# Nanobody variants against S-adenosylmethionine decarboxylase proenzyme

The target is bacterial S-adenosylmethionine decarboxylase proenzyme.

Target sequence: MAEDVQHKHLIVRAEVSEPPKDKLDTKIWMMELIENIGMKLLKGPYAEYVTKEGNKGVTCVAIIETSHLAMHVWDEVDPALLQLDVYTCGPLDPQLVFSAMQVWKPVKIEWKFLDREYNLKQLDANPFPSPGGP

Starting nanobody, numbered sequentially along the chain: EVQLQESGGGLVQAGGSLRLSCAASGRTSSILGMGWFRQAPGKEREFVAEIKWIIGTTYYADSVKGRFTISRDNAKNTVYLQMNSLKPEDTAVYYCAARDVETREYDYWGQGTQVTVSS

Structure prediction before any mutation:
């Protein structure tokens, strides 16, 4: 039987020194991540490289059962900015996502991990919002 | 078309080690991941190990965990299977296989290499 439905959302902002640029490599990376986190791919991934000056970078999205992943990269700065959304209808271990990102050589990873079933509850985050507090 | 060529099989005493290699050629951009399977005489082919091509995550059958290690060399389009602490029950023909990016199935297979572990 499938696991009970959950509503987990990992939101990631990263600065990476070796960003993805190739559409095919990016699609394969996302397919591998989807398998690693235990989700079923339904459509895509779809990837494009945006060539407009000031907004260059690869964008990749996928539909999974019954949620999504989306990644957007801005590669005109070094380190490049990488934004990643991983929303699952099942359990999610954020460490699997961070491990997959190591291929991009992150120098900084900021993230929030939410349970979205009720009240958009934050389960964990880095950086933590305030020093010394809960 | 993807073509896979195994090497490194042979005869080894129980407790010994072997390293198998599998070189991929042709349309290697069609590969989602690579792995090893084995088939002993009179038995069904079984999964041994898999490595994801971009991320590099590895997976192992329970019967080989802690003894076998799968790895890859990106520059050579090659995967390896390091087999340590070999047992007679590891005797089999070992097949390299690759998953197709479109079907996500193991569609490409090598011809196999014999591994024989004597007691």
């Amino acid at each position: 039987m499938a696991e009970d439905v959950q509503h987990k959302h990992l939101i990631v902002r990263a600065e990476v020194s070796e960003p993805p640029k190739d559409k095919l490599d990016t699609k394969i990376w996302m397919m591998e991540l989807i398998e690693n986190i235990g989700m079923k791919l339904l459509k895509g991934p779809y990837a494009e490289y945006v060539t407009k000056e000031g907004n260059k970078g690869v964008t990749c999205v996928a539909i999974i059962e019954t949620s999504h992943l989306a990644m957007h990269v801005w590669d005109e700065v070094d380190p490049a900015l990488l934004q990643l959304d991983v929303y699952t209808c099942g359990p999610l271990d954020p460490q699997l996502v961070f491990s997959a990102m190591q291929v991009w050589k992150p120098v900084k990873i900021e993230w929030k991990f939410l349970d979205r079933e009720y009240n958009l509850k934050q389960l964990d985050a880095n950086p933590f919002p305030s020093p010394g507090g809960p | 078309e993807v073509q896979l060529q195994e090497s490194g099989g042979g005869l080894v005493q129980a407790g010994g080690s072997l390293r198998l290699s599998c070189a991929a050629s042709g349309r290697t951009s069609s590969i989602l991941g690579m792995g090893w399977f084995r088939q002993a005489p009179g038995k069904e082919r079984e999964f041994v190990a898999e490595i994801k091509w971009i991320i590099g995550t590895t997976y192992y059958a329970d019967s080989v965990k802690g003894r076998f290690t799968i790895s890859r060399d990106n520059a050579k389009n090659t995967v390896y299977l390091q087999m340590n602490s070999l047992k007679p029950e590891d005797t089999a023909v070992y097949y390299c296989a690759a998953r197709d990016v479109e079907t996500r199935e193991y569609d490409y297979w090598g011809q196999g290499t014999q591994v024989t572990v004597s007691s």

All structures and binding effects here are predicted rather than measured.

## 1. Positions 54 and 59

Binder Ile54 packs against target Ile28, Trp29 and Glu32, and binder Tyr59 hydrogen-bonds to target Asn36. True or false: changing isoleucine 54 to valine and tyrosine 59 to glutamate strengthens predicted binding?

False; predicted binding is essentially unchanged, and the starting design remains the baseline. Valine keeps Ile28, Trp29 and a backbone hydrogen bond to Glu32, while the new glutamate finds no lasting partner. The tyrosine's bond seems dispensable.

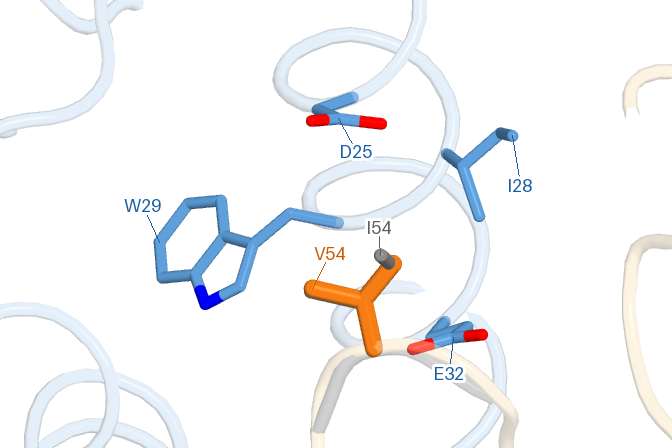
Isoleucine 54 (gray) to valine (orange), with target Ile28, Trp29 and Glu32 in blue. Dashes in these pictures mark polar contacts in a single prediction; some don't hold up in repeat predictions, and the text doesn't count them.

## 2. Positions 32 and 54

Binder Leu32 grazes target Ile28, Met31, Glu32 and Glu35, on the helix that binder Ile54 contacts. Does changing leucine 32 to lysine and isoleucine 54 to leucine raise or lower predicted affinity?

Predicted affinity falls sharply, and no reliable pose emerges. A charge near hydrophobic residues, altered branching at 54, or both could be responsible.

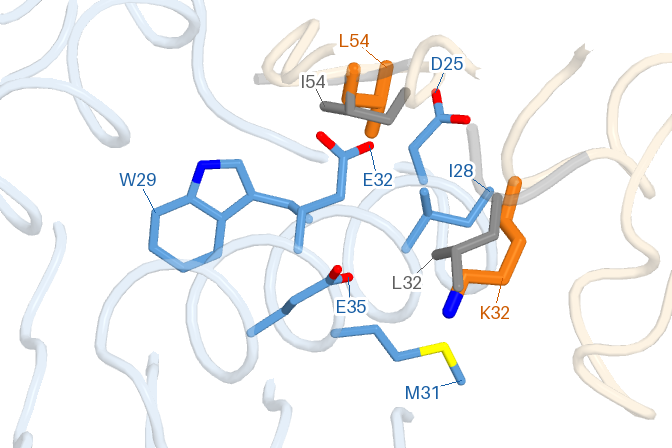
Leucine 32 to lysine and isoleucine 54 to leucine, near target Ile28, Trp29 and Met31.

## 3. Positions 32 and 54

At those same contacts, is changing leucine 32 to asparagine and isoleucine 54 to arginine beneficial, detrimental or neutral?

Strongly detrimental, by prediction, with the binder's placement uncertain. Both replacements are polar, which probably suits the hydrophobic patch around target Ile28 poorly.

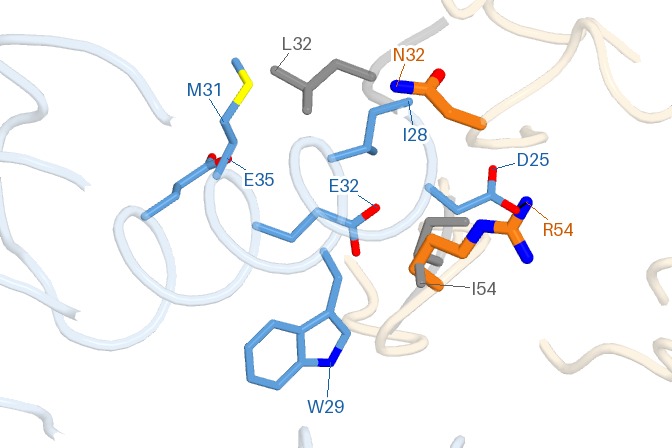
Leucine 32 to asparagine and isoleucine 54 to arginine, near target Ile28, Trp29 and Met31.

## 4. Positions 32 and 59

Binder Leu32 skims the helix, and Tyr59 bonds to target Asn36. True or false: changing leucine 32 to isoleucine and tyrosine 59 to asparagine improves modelled binding?

False; modelled binding stays about level, and neither replacement is kept. Ile32 settles against target Ile28 and binder Lys52 against target Glu35, while Asn59 holds no stable contact. Gains and losses may cancel, or each may matter little.

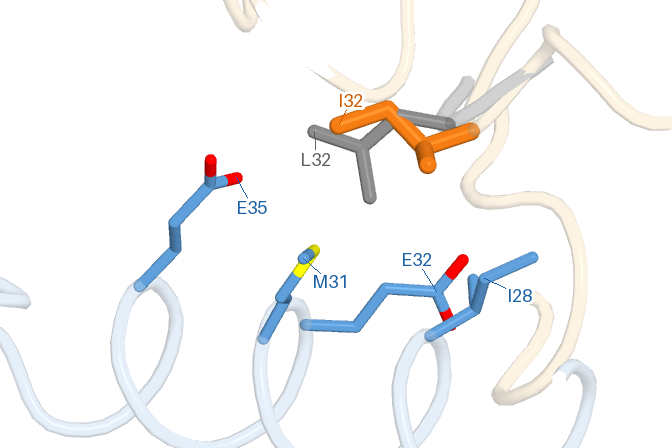
Leucine 32 to isoleucine, beside target Ile28 and Met31.

## 5. Positions 55 and 59

Binder Ile55 nestles among target Trp29, Glu32, Leu33 and Ala100, its backbone hydrogen-bonded to Glu32. Does the binder gain or lose affinity with isoleucine 55 to proline and, beside target Asn36, tyrosine 59 to asparagine?

It loses much of its predicted affinity and has no dependable pose. Asn59 is tolerated in variant 4, so suspicion falls on proline, which lacks a backbone hydrogen to donate.

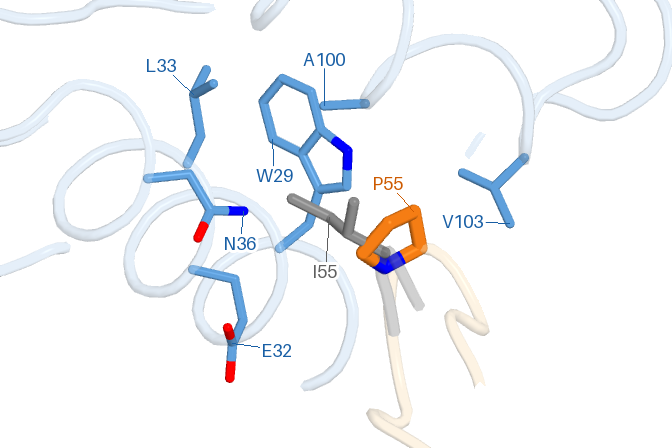
Isoleucine 55 to proline, among target Trp29, Glu32, Leu33 and Ala100.

## 6. Positions 52 and 99

Binder Lys52 in CDR2 and Arg99 in CDR3 both form salt bridges with target Glu35. Is changing lysine 52 to glutamine and arginine 99 to histidine beneficial, detrimental or neutral?

Beneficial for predicted binding; this becomes the baseline. Gln52 hydrogen-bonds to target Glu35, Asn36 and the Glu32 backbone, while His99 has no persistent contact. An amide both donates and accepts hydrogen bonds, which may outweigh exposed salt bridges, though neither replacement is tested alone.

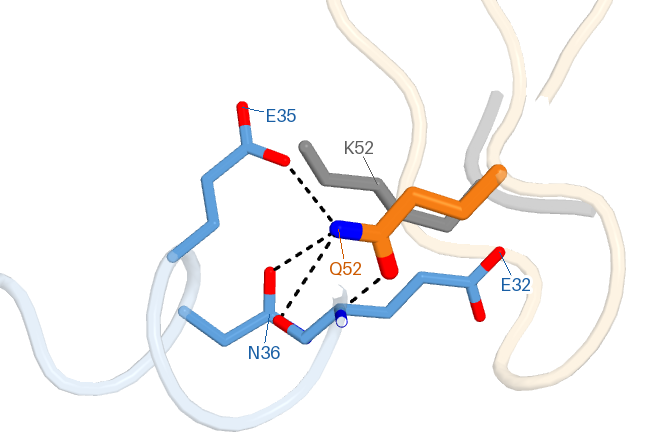
Lysine 52 to glutamine, with target Glu32, Glu35 and Asn36.

## 7. Positions 55 and 104

Binder Ile55 lies against target Trp29 and Leu33, while Arg104 brushes target Leu41. True or false: changing isoleucine 55 to asparagine and arginine 104 to methionine strengthens computed binding?

False; computed binding is far weaker, with no trustworthy pose. Asparagine probably fits the hydrophobic site badly, although methionine may contribute.

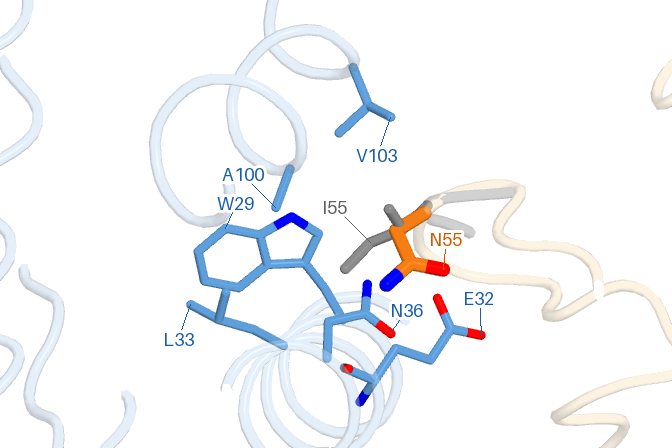
Isoleucine 55 to asparagine, overlaid on the earlier pose beside target Trp29, Leu33 and Ala100.

## 8. Positions 31 and 32

In CDR1, binder Ile31 grazes target Ile28, and binder Leu32 now rests on it. Does changing isoleucine 31 to tryptophan and leucine 32 to aspartate raise or lower expected affinity?

Expected affinity drops. Both contacts persist, and binder Arg104 adds a bond to the backbone of target Leu41, so contacts alone do not explain the loss. Aspartate may be unfavorable near hydrophobic Ile28 and acidic Glu32 of the target.

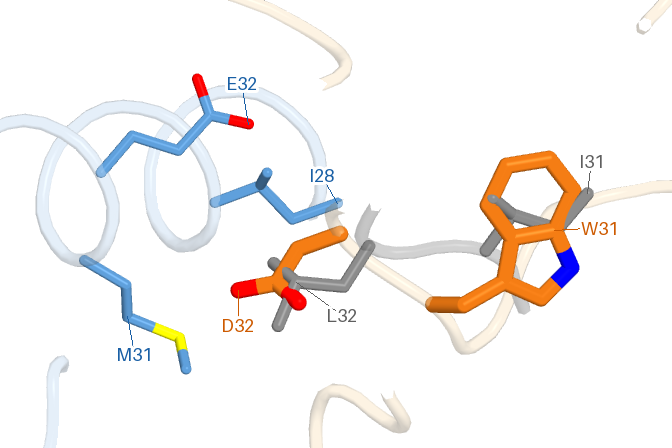
Isoleucine 31 to tryptophan and leucine 32 to aspartate, near target Ile28 and Glu32.

## 9. Positions 31 and 53

Binder Ile31 just reaches target Ile28, and the backbone of binder Trp53 bonds to target Glu32. Is changing isoleucine 31 to phenylalanine and tryptophan 53 to histidine beneficial, detrimental or neutral?

Beneficial in the prediction, and both join the baseline. Each new residue repeats its predecessor's contact, while binder Tyr59 gains packing against target Glu35. These small differences leave the improvement largely unexplained.

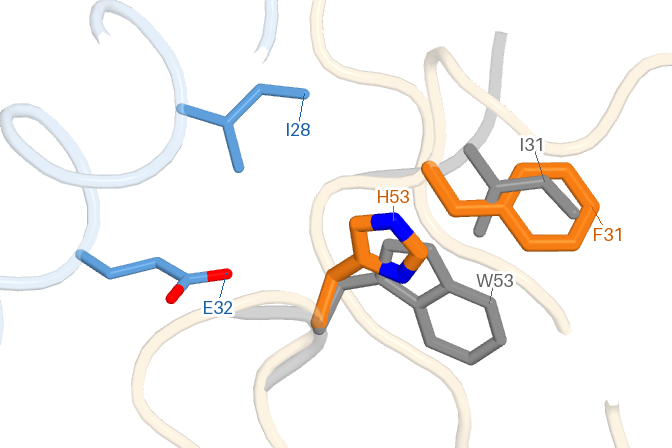
Isoleucine 31 to phenylalanine and tryptophan 53 to histidine, with target Ile28 and Glu32.

## 10. Positions 32 and 57

Binder Leu32 now meets target Ile28, Met31 and Glu32; binder Thr57 touches and hydrogen-bonds to target Asn36. True or false: changing leucine 32 to valine and threonine 57 to serine strengthens predicted binding?

True, predicted binding improves, and both carry forward. Valine preserves the packing and serine the hydrogen bond. Binder Ser30 gains contact with target Leu24, and binder Val101 with target Lys27, suggesting that smaller side chains let the loops settle closer.

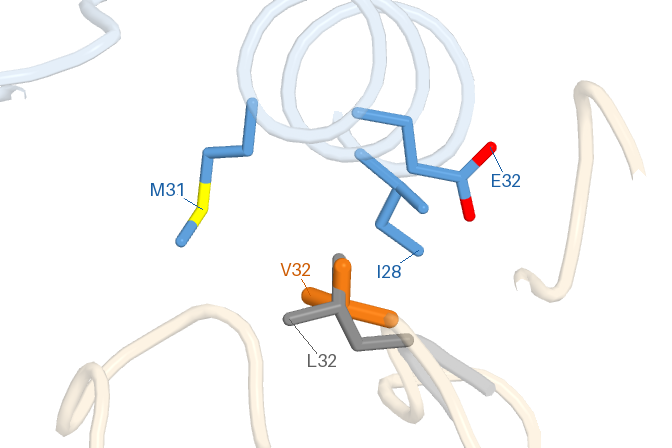
Leucine 32 to valine, against target Ile28, Met31 and Glu32.

## 11. Positions 56 and 59

Binder Gly56 skims target Glu32, while Tyr59 contacts target Glu35 and Asn36. Does the binder gain or lose affinity with glycine 56 to leucine and tyrosine 59 to phenylalanine?

Neither; modelled affinity is about the same, and the baseline stands. Leucine remains peripheral, and phenylalanine keeps the Glu35 packing without the Asn36 bond. Again the hydroxyl appears optional.

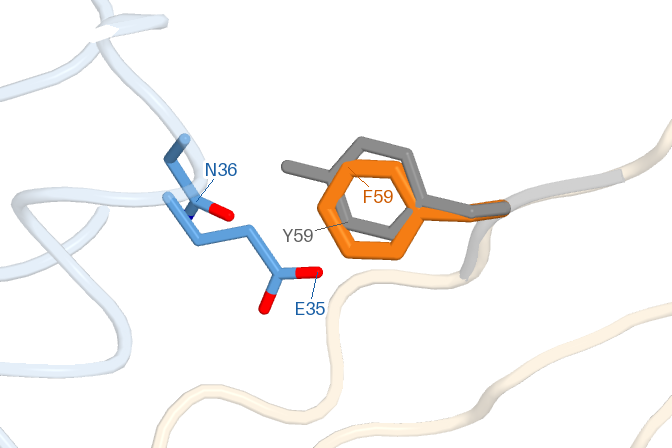
Tyrosine 59 to phenylalanine, beside target Glu35 and Asn36.

## 12. Positions 52 and 55

Binder Gln52 bonds to target Glu32, Glu35 and Asn36, and binder Ile55 occupies the hydrophobic site nearby. Is changing glutamine 52 to isoleucine and isoleucine 55 to glycine beneficial, detrimental or neutral?

Severely detrimental to predicted binding, leaving no credible pose. Removing the amide and the hydrophobic side chain together probably costs CDR2 its hold.

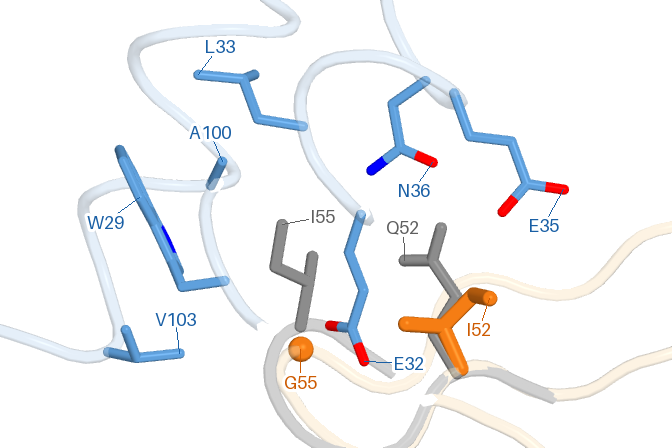
Glutamine 52 to isoleucine and isoleucine 55 to glycine, overlaid on the earlier pose near target Trp29, Glu32 and Asn36.

## 13. Positions 30 and 104

Binder Ser30 lies against target Leu24, and Arg104 against target Leu41. True or false: changing serine 30 to alanine and arginine 104 to aspartate improves computed binding?

False; computed binding weakens. Alanine retains Leu24, but aspartate loses Leu41. The likelier cause is that a short acidic side chain cannot match arginine's reach.

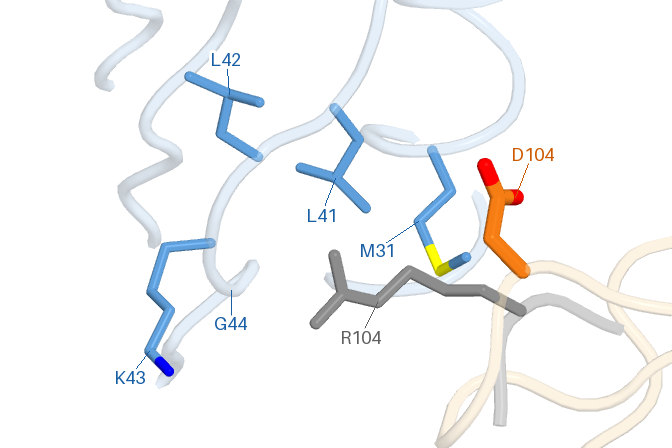
Arginine 104 to aspartate, near target Met31 and Leu41.

## 14. Positions 52 and 54

Binder Gln52 hydrogen-bonds along the helix, where Ile54 now covers target Asp25, Ile28, Trp29 and Glu32. Does changing glutamine 52 to asparagine and isoleucine 54 to lysine raise or lower predicted affinity?

Predicted affinity falls steeply. Asparagine, apparently too short, loses glutamine's hydrogen bonds. Lysine forms a salt bridge with Asp25 but gives up packing on Trp29 and Glu32. The new charge pair seems insufficient compensation.

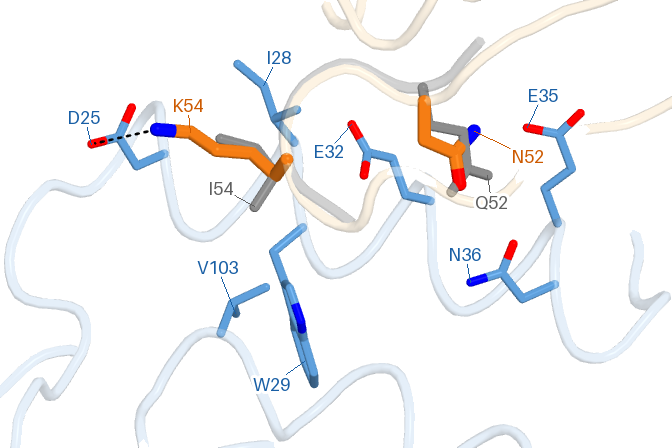
Glutamine 52 to asparagine and isoleucine 54 to lysine, with target Asp25, Trp29 and Glu35.

## 15. Positions 30 and 54

Binder Ser30 meets target Leu24, and Ile54 spans target Asp25 to Glu32. Is changing serine 30 to lysine and isoleucine 54 to valine beneficial, detrimental or neutral?

Detrimental, as modelled. Lysine scarcely reaches Leu24, valine loses packing against Asp25 and Glu32, and binder Val32 and Val101 also shed contacts. Since variant 1 tolerates Val54, either lysine is responsible or this baseline depends more on isoleucine.

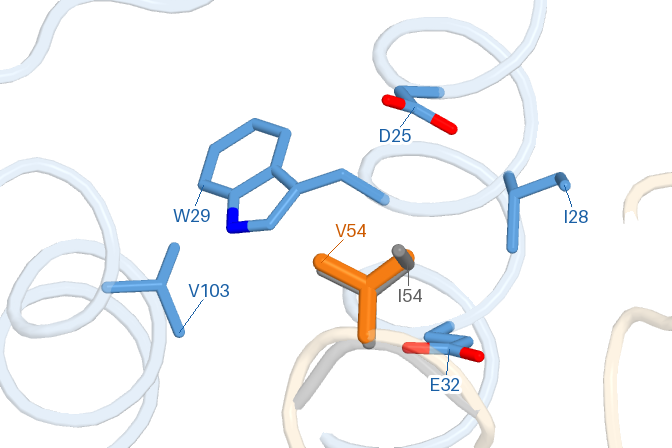
Isoleucine 54 to valine, among target Asp25, Ile28, Trp29 and Glu32.

## 16. Positions 52 and 53

Binder Gln52 and the His53 backbone both bond to target Glu32. True or false: changing glutamine 52 to glycine and histidine 53 to tryptophan strengthens expected binding?

False; expected binding is much weaker. Tryptophan keeps the backbone bond, but glycine hardly touches the target, and binder Ser30, Val32 and Ile54 lose packing. Earlier baselines accommodate Trp53, so the missing glutamine probably matters more.

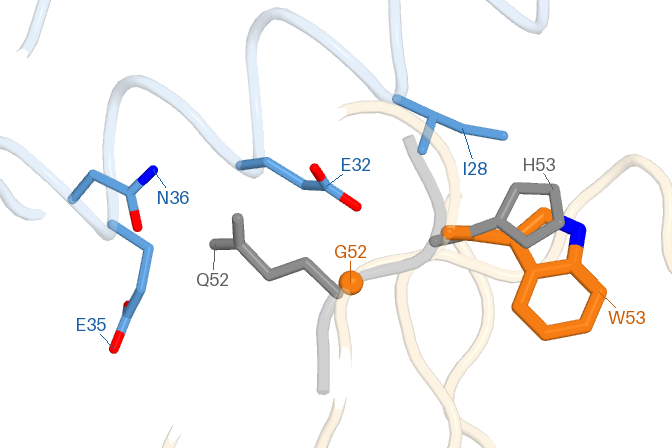
Glutamine 52 to glycine and histidine 53 to tryptophan, near target Glu32, Glu35 and Asn36.

## 17. Positions 52 and 54

Binder Gln52 bonds around target Glu35, while Ile54 sits on target Ile28 and Trp29. Does the binder gain or lose affinity with glutamine 52 to lysine and isoleucine 54 to tyrosine?

It loses predicted affinity heavily. Lysine trades the hydrogen-bond network for a Glu35 salt bridge. Tyrosine reaches target Val103 and hydrogen-bonds to target Trp104, but no longer packs against target Ile28 or Glu32. Both trades may loosen the fit on the helix.

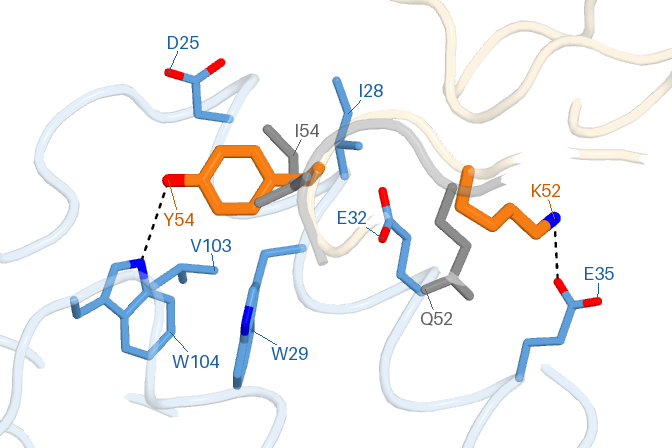
Glutamine 52 to lysine and isoleucine 54 to tyrosine, with target Glu35, Val103 and Trp104.

## 18. Positions 52 and 55

Binder Gln52 engages target Glu35 and Asn36, and binder Ile55 engages target Trp29 and Leu33. Is changing glutamine 52 to tyrosine and isoleucine 55 to tryptophan beneficial, detrimental or neutral?

Highly detrimental in the prediction, with no well-defined pose. Large rings probably crowd these sites, though their separate effects are unknown.

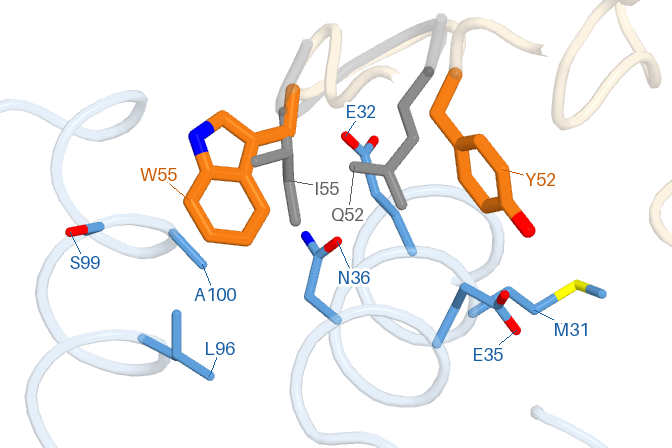
Glutamine 52 to tyrosine and isoleucine 55 to tryptophan, near target Glu32, Asn36 and Ala100.

## Which design comes out best?

Variant 10 does, with a confidently modelled interface and far better predicted binding than the start. It combines isoleucine 31 to phenylalanine, leucine 32 to valine, lysine 52 to glutamine, tryptophan 53 to histidine, threonine 57 to serine and arginine 99 to histidine.

Final sequence: EVQLQESGGGLVQAGGSLRLSCAASGRTSSFVGMGWFRQAPGKEREFVAEIQHIIGSTYYADSVKGRFTISRDNAKNTVYLQMNSLKPEDTAVYYCAAHDVETREYDYWGQGTQVTVSS

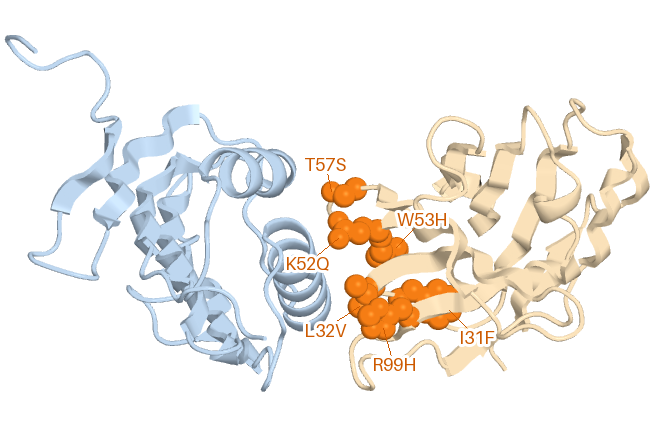
The final complex, with the target pale blue, the binder pale orange and side chains that differ from the start as orange spheres.

## What does this target want from a binder?

The predictions favor a CDR2 fitted closely to the helix around target Glu32, which the backbone of binder residues 53 to 55 hydrogen-bonds to. They favor glutamine at 52 for its hydrogen-bond network, and isoleucine at 54 and 55 for the hydrophobic surface of target Ile28, Trp29 and Leu33. Support appears to come from a compact hydrophobic residue at binder position 32, small residues at 30 and 57, and arginine's reach at 104. Position 59 is permissive.

Because replacements come in pairs, individual preferences remain inferences. The predictions argue against charged or polar residues at 32, charged or bulky ones at 54, and proline, glycine, asparagine or tryptophan at 55. They also disfavor gaining a salt bridge at the expense of close packing and glutamine's hydrogen bonds.